Antibody edits against a DUF4286 family protein from Sphingobacterium

The surface this antibody Fv covers on its target, a DUF4286 family protein from Sphingobacterium, is a stretch of beta strands bearing phenylalanine, isoleucine and other nonpolar side chains, bordered by loops rich in glutamate. All structures and binding outcomes here are computed predictions, and none comes from an assay.

Target sequence: MFLYNVSIIMEDTAHDSLLSWIKGHIQRHEAHDIKLLKMLDTPHEGQTYCLQVLVSNQDEIVKFQQEVLQEIQTLLGAEYAEKAFIFDSTMQYIDQV

Starting antibody: VH: QVQLVQSGAEVKKPGSSVKVSCKASGGTIRNDPVSWVRQAPGQGLEWMGWIIPIYGTSNYAQKFQGRVIITADESSNTAYMELNSLKSEDTAVYYCAKGEPTESGGGFPDFNPLLEIWGQGTMVTVSS VL: DIVLTQTPLSLPVSLGDQASISCRSSQSEVGSNGDSRFHWYLQKPGQSPKLLIYKASDRASGVPDRFSGSGSGTDFTLKISRVEAEDLGVYFCSQRRGFFFYTFGAGTKLELK

Binder residues are marked HC (heavy chain) or LC (light chain), and unmarked residues belong to the target. Numbering is sequential along each chain. Each mutant is made from, and compared with, the current lead, which is initially the starting antibody. Edits carry forward only when a mutant takes the lead.

1. Problem: HC T57, in CDR-H2, hydrogen bonds to the backbone of I86. Does HC T57V bring about stronger predicted binding than that of the starting antibody? Solution: Yes, stronger binding is predicted, and the mutant becomes the current lead. Valine gives up the hydrogen bond and rests against F85. The pose shifts, LC S32 gains a hydrogen bond to D12, and LC F100 eases off F85. A methyl in place of the hydroxyl probably suits this aromatic patch, though the shift may also contribute.

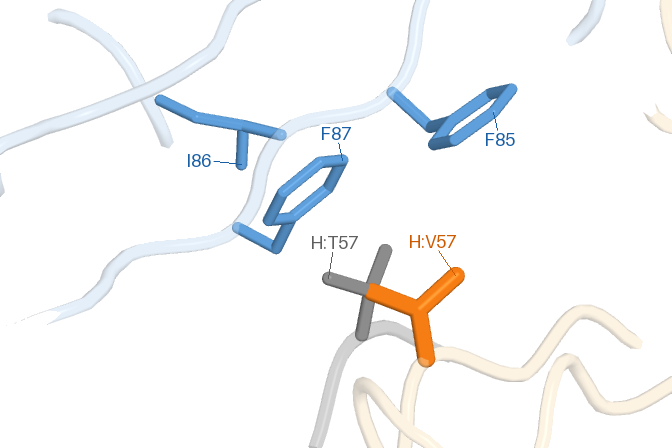
HC T57V beside F85, I86 and F87, with the old side chain gray, the new one orange and target residues blue. In every panel, a dashed line is a polar contact in that particular model; a bond that most other predictions lack is treated as absent in the text.

2. Problem: LC F99, in CDR-L3, nestles among I9, M10, E11, K83, A84 and F85, and its backbone hydrogen bonds to that of E82. Does the LC F99W mutant gain or lose predicted affinity? Solution: It loses a great deal of predicted affinity. No reliable pose emerges, so the new contacts are unknown. The larger indole may not fit a site that closely surrounds a phenyl ring.

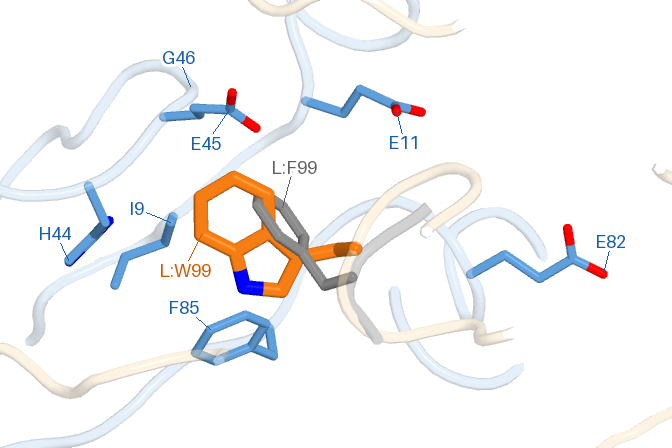
LC F99W with target residues including I9, E11, E82 and F85.

3. Problem: HC Y55, in CDR-H2, lies against F87. If you tried HC Y55F, what outcome for binding would you anticipate? Solution: An improvement is predicted, and this mutant takes the lead. The ring still meets F87. Dropping the hydroxyl may make it easier to bury beside a nonpolar partner, but the unchanged contact offers no firm explanation.

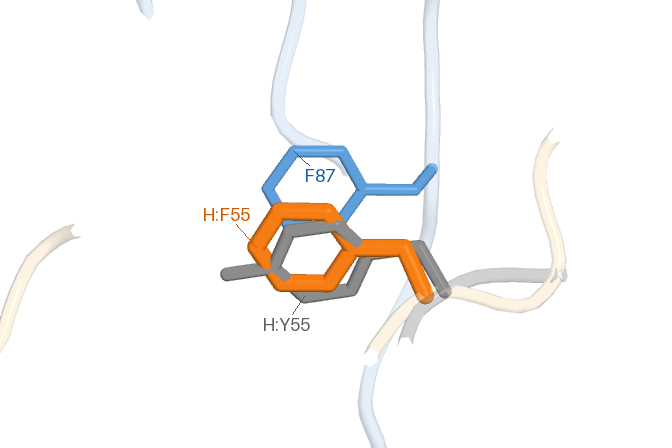
HC Y55F beside target F87.

4. Problem: HC D110, in CDR-H3, rests on P43. Is HC D110A likely to strengthen binding? Solution: No, it is predicted to weaken binding greatly. Alanine holds no steady contact and the pose shifts. HC R30 forms a salt bridge with D88 and HC N31 reaches F87 and D88, while HC F108 leaves H44 and F87 and LC S32 loses its hydrogen bond to D12. The new contacts apparently fail to repay those lost.

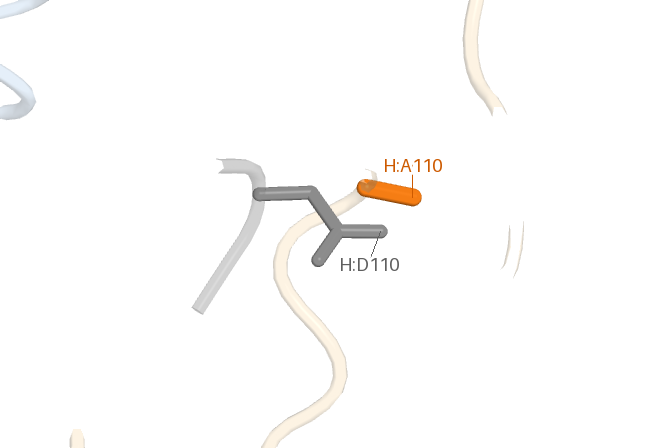
HC D110A, with the old binder laid onto the new pose and no target residue close enough to draw.

5. Problem: HC P109 only grazes P43 and H44, and LC F100 only grazes F85. Does HC P109S + LC F100L bring about stronger predicted binding than that of the current lead? Solution: No, predicted binding weakens sharply. The mutant cannot be placed on the target with confidence. Losing proline's rigidity or the aromatic ring could unsettle either CDR3 loop, but the two effects cannot be separated here.

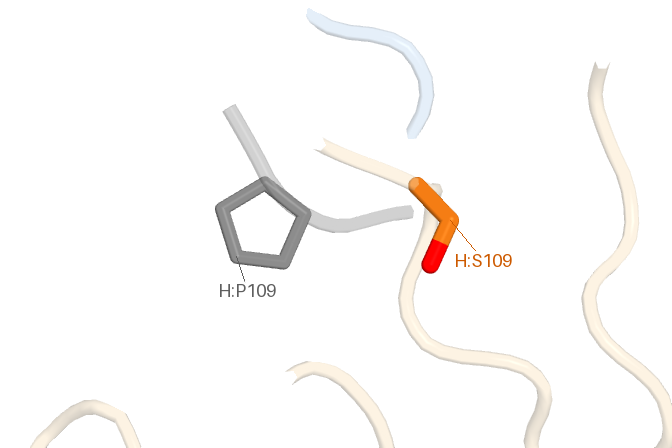
HC P109S, with the mutant laid onto the earlier design's pose and no target residue close enough to draw.

6. Problem: HC R30, in CDR-H1, has no steady target contact, while HC D110 rests on P43. Does the HC R30S + HC D110A mutant gain or lose predicted affinity? Solution: It gains predicted affinity, and both edits carry forward. Serine makes no steady contact, and alanine now stays on P43. Since HC D110A alone does badly, the serine matters in this combination. Removing the arginine plausibly removes the pull toward D88 that supports the shifted pose of mutant 4. HC R30S alone is untested.

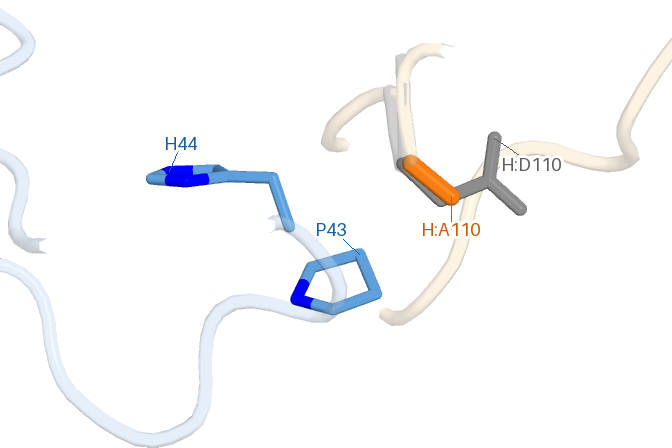
HC D110A beside target P43 and H44.

7. Problem: LC Y102, in CDR-L3, makes no lasting contact with the target. What would you anticipate from LC Y102F? Solution: Essentially no change in predicted binding, so the current lead stands. Phenylalanine also stays clear of the target, which suggests that the hydroxyl has little to do at this interface.

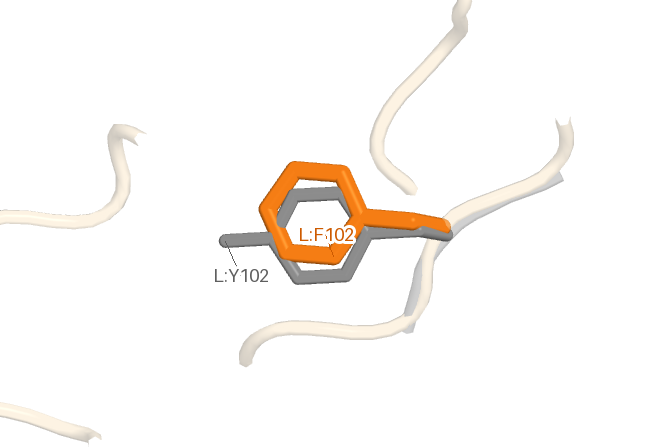
LC Y102F, with no target residue near enough to show.

8. Problem: LC F101, in CDR-L3, covers A81 and E82. Is LC F101G likely to strengthen binding? Solution: No, much weaker binding is expected. Glycine loses those contacts, and the LC S32 hydrogen bond to D12 goes too. A new backbone hydrogen bond between LC F99 and E11, and packing of LC F100 against F85, do not compensate. The ring probably both covers the target loop and steadies its own, which glycine would leave more flexible.

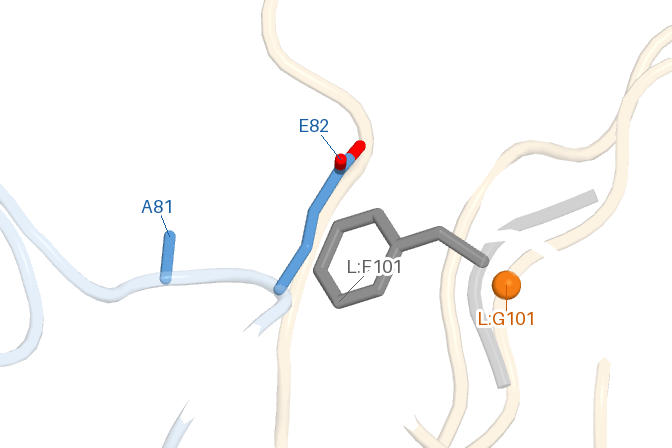
LC F101G beside target A81 and E82.

9. Problem: In CDR-H3, HC G107 has no steady partner, while HC F108 touches M39, H44 and F87. Does HC G107F + HC F108I bring about stronger predicted binding? Solution: No; predicted binding roughly matches the current lead, which stays. The added phenylalanine finds no partner. Isoleucine keeps the old contacts and adds I9, T42 and T48. Either this wider reach is worth little or the glycine replacement offsets it.

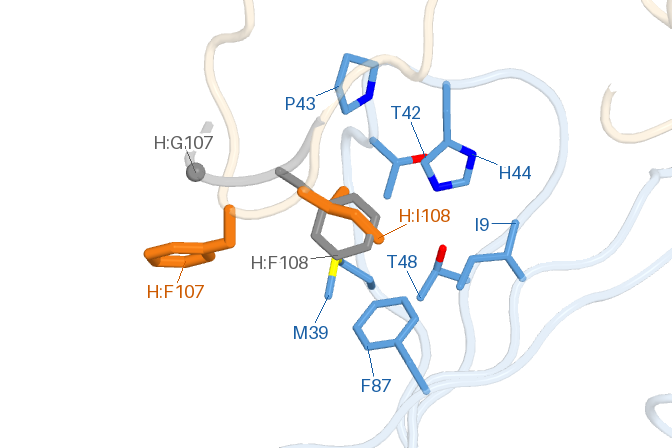
HC G107F + HC F108I with target residues including I9, M39, H44 and F87.

10. Problem: HC F108 touches M39, H44 and F87, and LC D58, in CDR-L2, has no steady target contact. Does the HC F108I + LC D58N mutant gain or lose predicted affinity? Solution: It loses predicted affinity. Isoleucine adds I9 and T48 to the old contacts, asparagine stays off the target, and LC F100 settles on F85. These contacts do not explain the decline, and neither edit can be blamed alone.

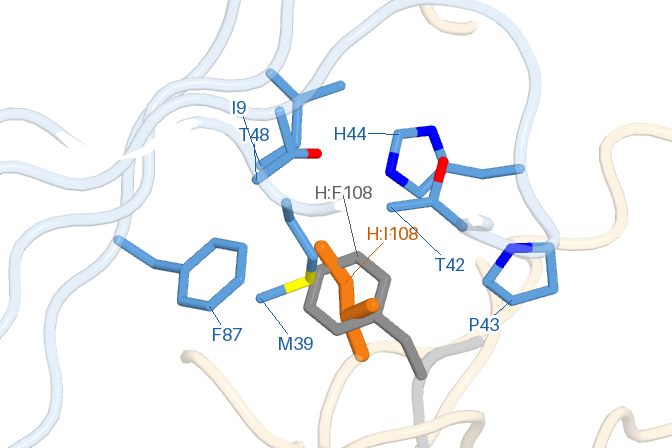
HC F108I with target residues including I9, M39, H44, T48 and F87.

11. Problem: HC P109, in CDR-H3, brushes P43 and H44. If you tried HC P109I, what would you anticipate? Solution: A steep decline in predicted binding. Isoleucine brushes the same residues, but neighboring HC F108 loses H44 and F87. Proline restricts the backbone, so its likely job is to hold the loop in a shape that presents other side chains to the target.

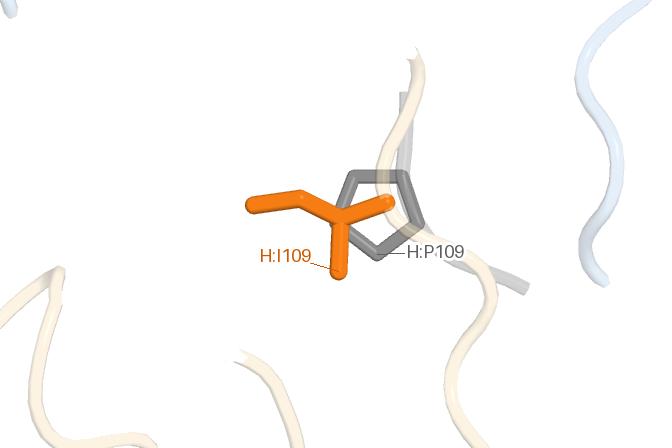
HC P109I, with no target residue close enough to draw.

12. Problem: HC W50, in CDR-H2, presses against F85. Is HC W50T likely to strengthen binding? Solution: No, computed binding is far weaker. Threonine makes no steady contact and the pose shifts. HC V57 leaves F85, HC F55 trades F87 for Q65, HC N59 loses a hydrogen bond to the A81 backbone, and HC I54 moves onto F87 and D88. The broad indole seems to seat the whole loop on the target's aromatic strand.

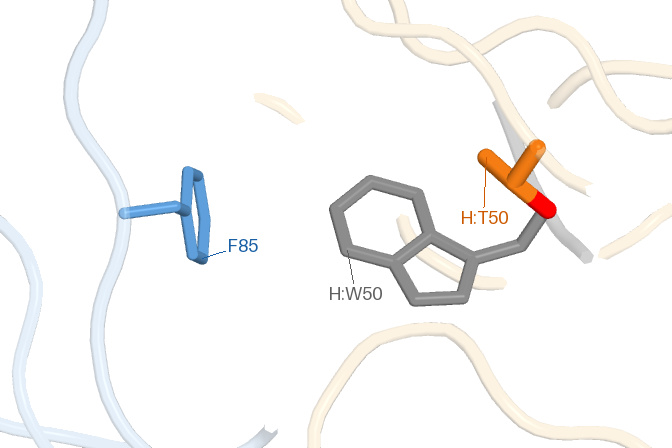
HC W50T beside target F85.

13. Problem: HC F55 lies against F87. Does the reversal HC F55Y bring about stronger predicted binding? Solution: No; predicted binding is about level, and phenylalanine stays. Tyrosine keeps the F87 contact, while HC F108 picks up T42 and LC F100 picks up F85. Read with mutant 3, this suggests that either ring serves and that any cost of the hydroxyl depends on the rest of the binder.

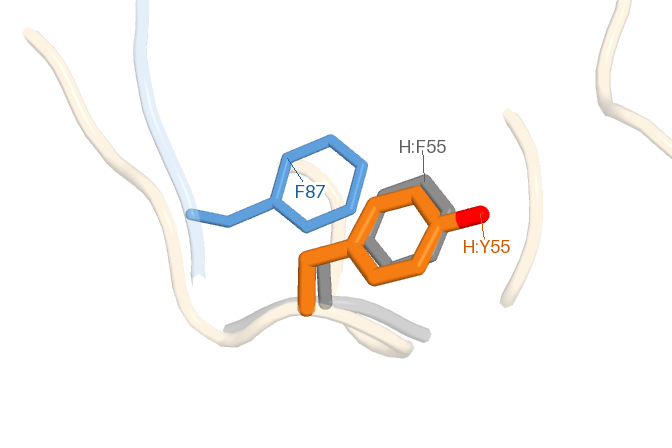
HC F55Y beside target F87.

14. Problem: HC P109 makes only glancing contact with P43 and H44. Does the HC P109Q mutant gain or lose predicted affinity? Solution: It loses predicted affinity heavily. Glutamine touches the same residues just as lightly, so contacts do not account for the loss. With both polar and nonpolar replacements faring badly, proline's backbone constraint is the likeliest missing feature.

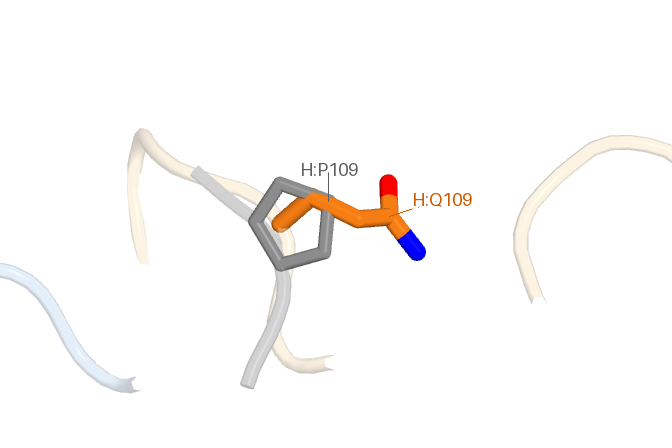
HC P109Q, with no target residue near enough to show.

15. Problem: LC R97, in CDR-L3, lies along E82 and forms a salt bridge with it. What outcome would you anticipate for LC R97Y? Solution: Essentially no change is predicted, and arginine stays. Tyrosine rests on E82 without the charge pairing, and LC F100 gains contact with F85. The salt bridge may be worth little, as is common near solvent, or the new packing may make up for it.

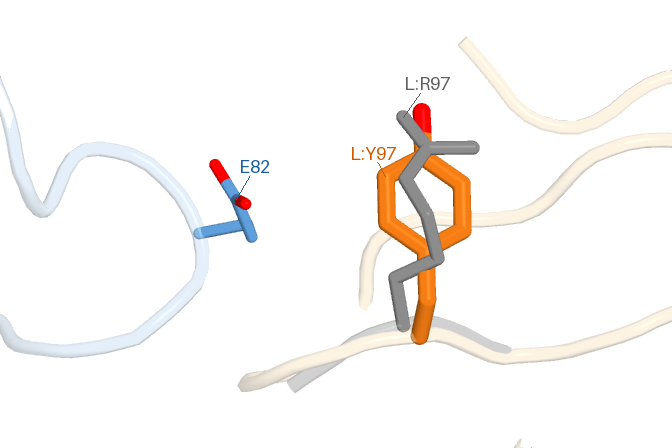
LC R97Y beside target E82.

16. Problem: LC F99 sits between the I9 to E11 and K83 to A84 segments and F85, with a backbone hydrogen bond to E82. Is LC F99H likely to strengthen binding? Solution: No, modelled binding is far weaker. No dependable pose is found. Histidine is smaller and more polar than phenylalanine, and together with the tryptophan result this suggests a site selective for both size and nonpolar character.

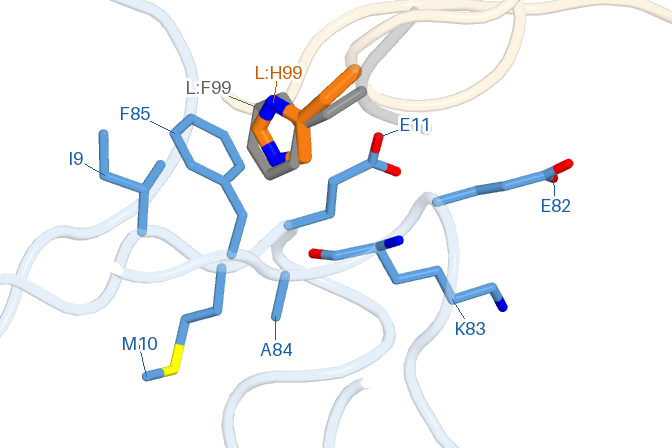
LC F99H with target I9, M10, E11 and E82 through F85.

17. Problem: HC I52, in CDR-H2, leans on F85. Does HC I52L bring about stronger predicted binding? Solution: No; predicted binding is much the same, and isoleucine stays. Leucine meets F85 too. The two side chains have similar size and hydrophobicity, and this contact appears indifferent to where they branch.

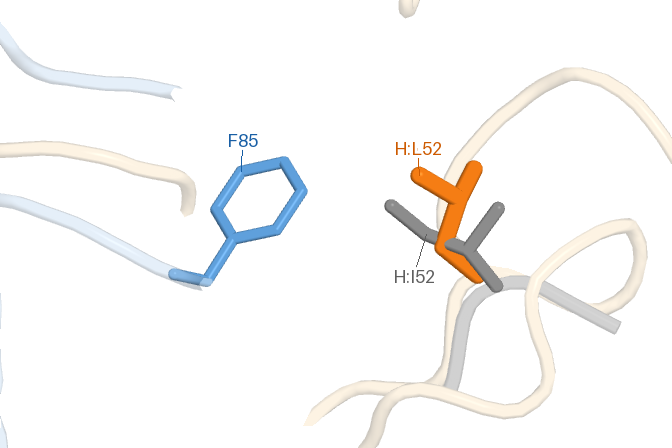
HC I52L beside target F85.

18. Problem: HC F108 rests against M39, H44 and F87. Does the HC F108M mutant gain or lose predicted affinity? Solution: It gains predicted affinity and takes the lead. Methionine keeps those partners and adds I9 and T42. Isoleucine reaches as widely in mutants 9 and 10 without a gain, albeit alongside other edits, so the advantage probably lies in how a flexible, unbranched chain fits this uneven surface.

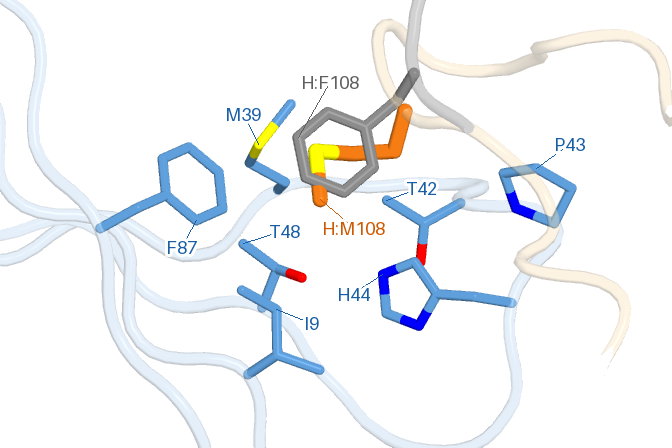
HC F108M with target residues including I9, M39, T42, H44 and F87.

The best design overall is mutant 18, which carries HC R30S + HC Y55F + HC T57V + HC F108M + HC D110A and an unchanged light chain. It is predicted to bind far better than the starting antibody, with a confidently modelled interface.

Final antibody: VH: QVQLVQSGAEVKKPGSSVKVSCKASGGTISNDPVSWVRQAPGQGLEWMGWIIPIFGVSNYAQKFQGRVIITADESSNTAYMELNSLKSEDTAVYYCAKGEPTESGGGMPAFNPLLEIWGQGTMVTVSS VL: DIVLTQTPLSLPVSLGDQASISCRSSQSEVGSNGDSRFHWYLQKPGQSPKLLIYKASDRASGVPDRFSGSGSGTDFTLKISRVEAEDLGVYFCSQRRGFFFYTFGAGTKLELK

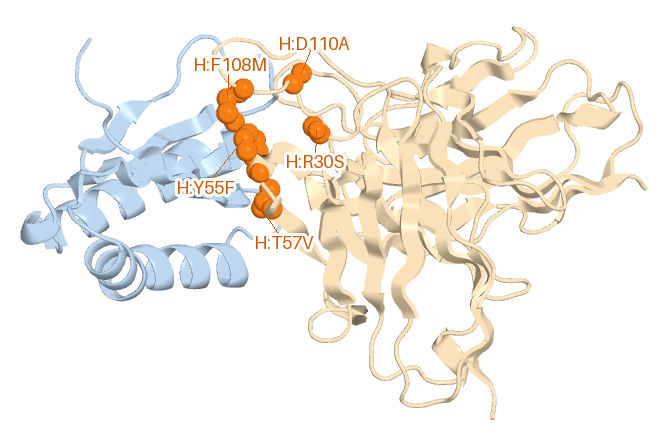
The whole final complex, with the target pale blue, the binder pale orange and side chains that differ from the start as orange spheres.

The predictions favor nonpolar cover for the target's F85 and F87: a large aromatic at HC W50, aliphatic side chains at HC I52 (or leucine) and HC V57, and a ring at HC F55. In CDR-H3 they favor flexible HC M108 against I9, M39 and H44, with rigid HC P109 beside it. HC F111, though never varied, spans H44 and F85. Alanine at HC 110 is favored only alongside HC R30S.

On the light chain, the predictions favor phenylalanine at LC F99, between I9 and F85, and at LC F101, over A81 and E82. The acidic rim meets polar partners: LC R37 pairs with E11 and E45, LC R96 with E45, and LC S32 with D12, although none of these is tested by an edit. At LC R97, tyrosine can stand in for the charge. The changes to avoid are resizing LC F99 or making it polar, stripping the rings from HC W50 or LC F101, and replacing HC P109, however little it touches the target.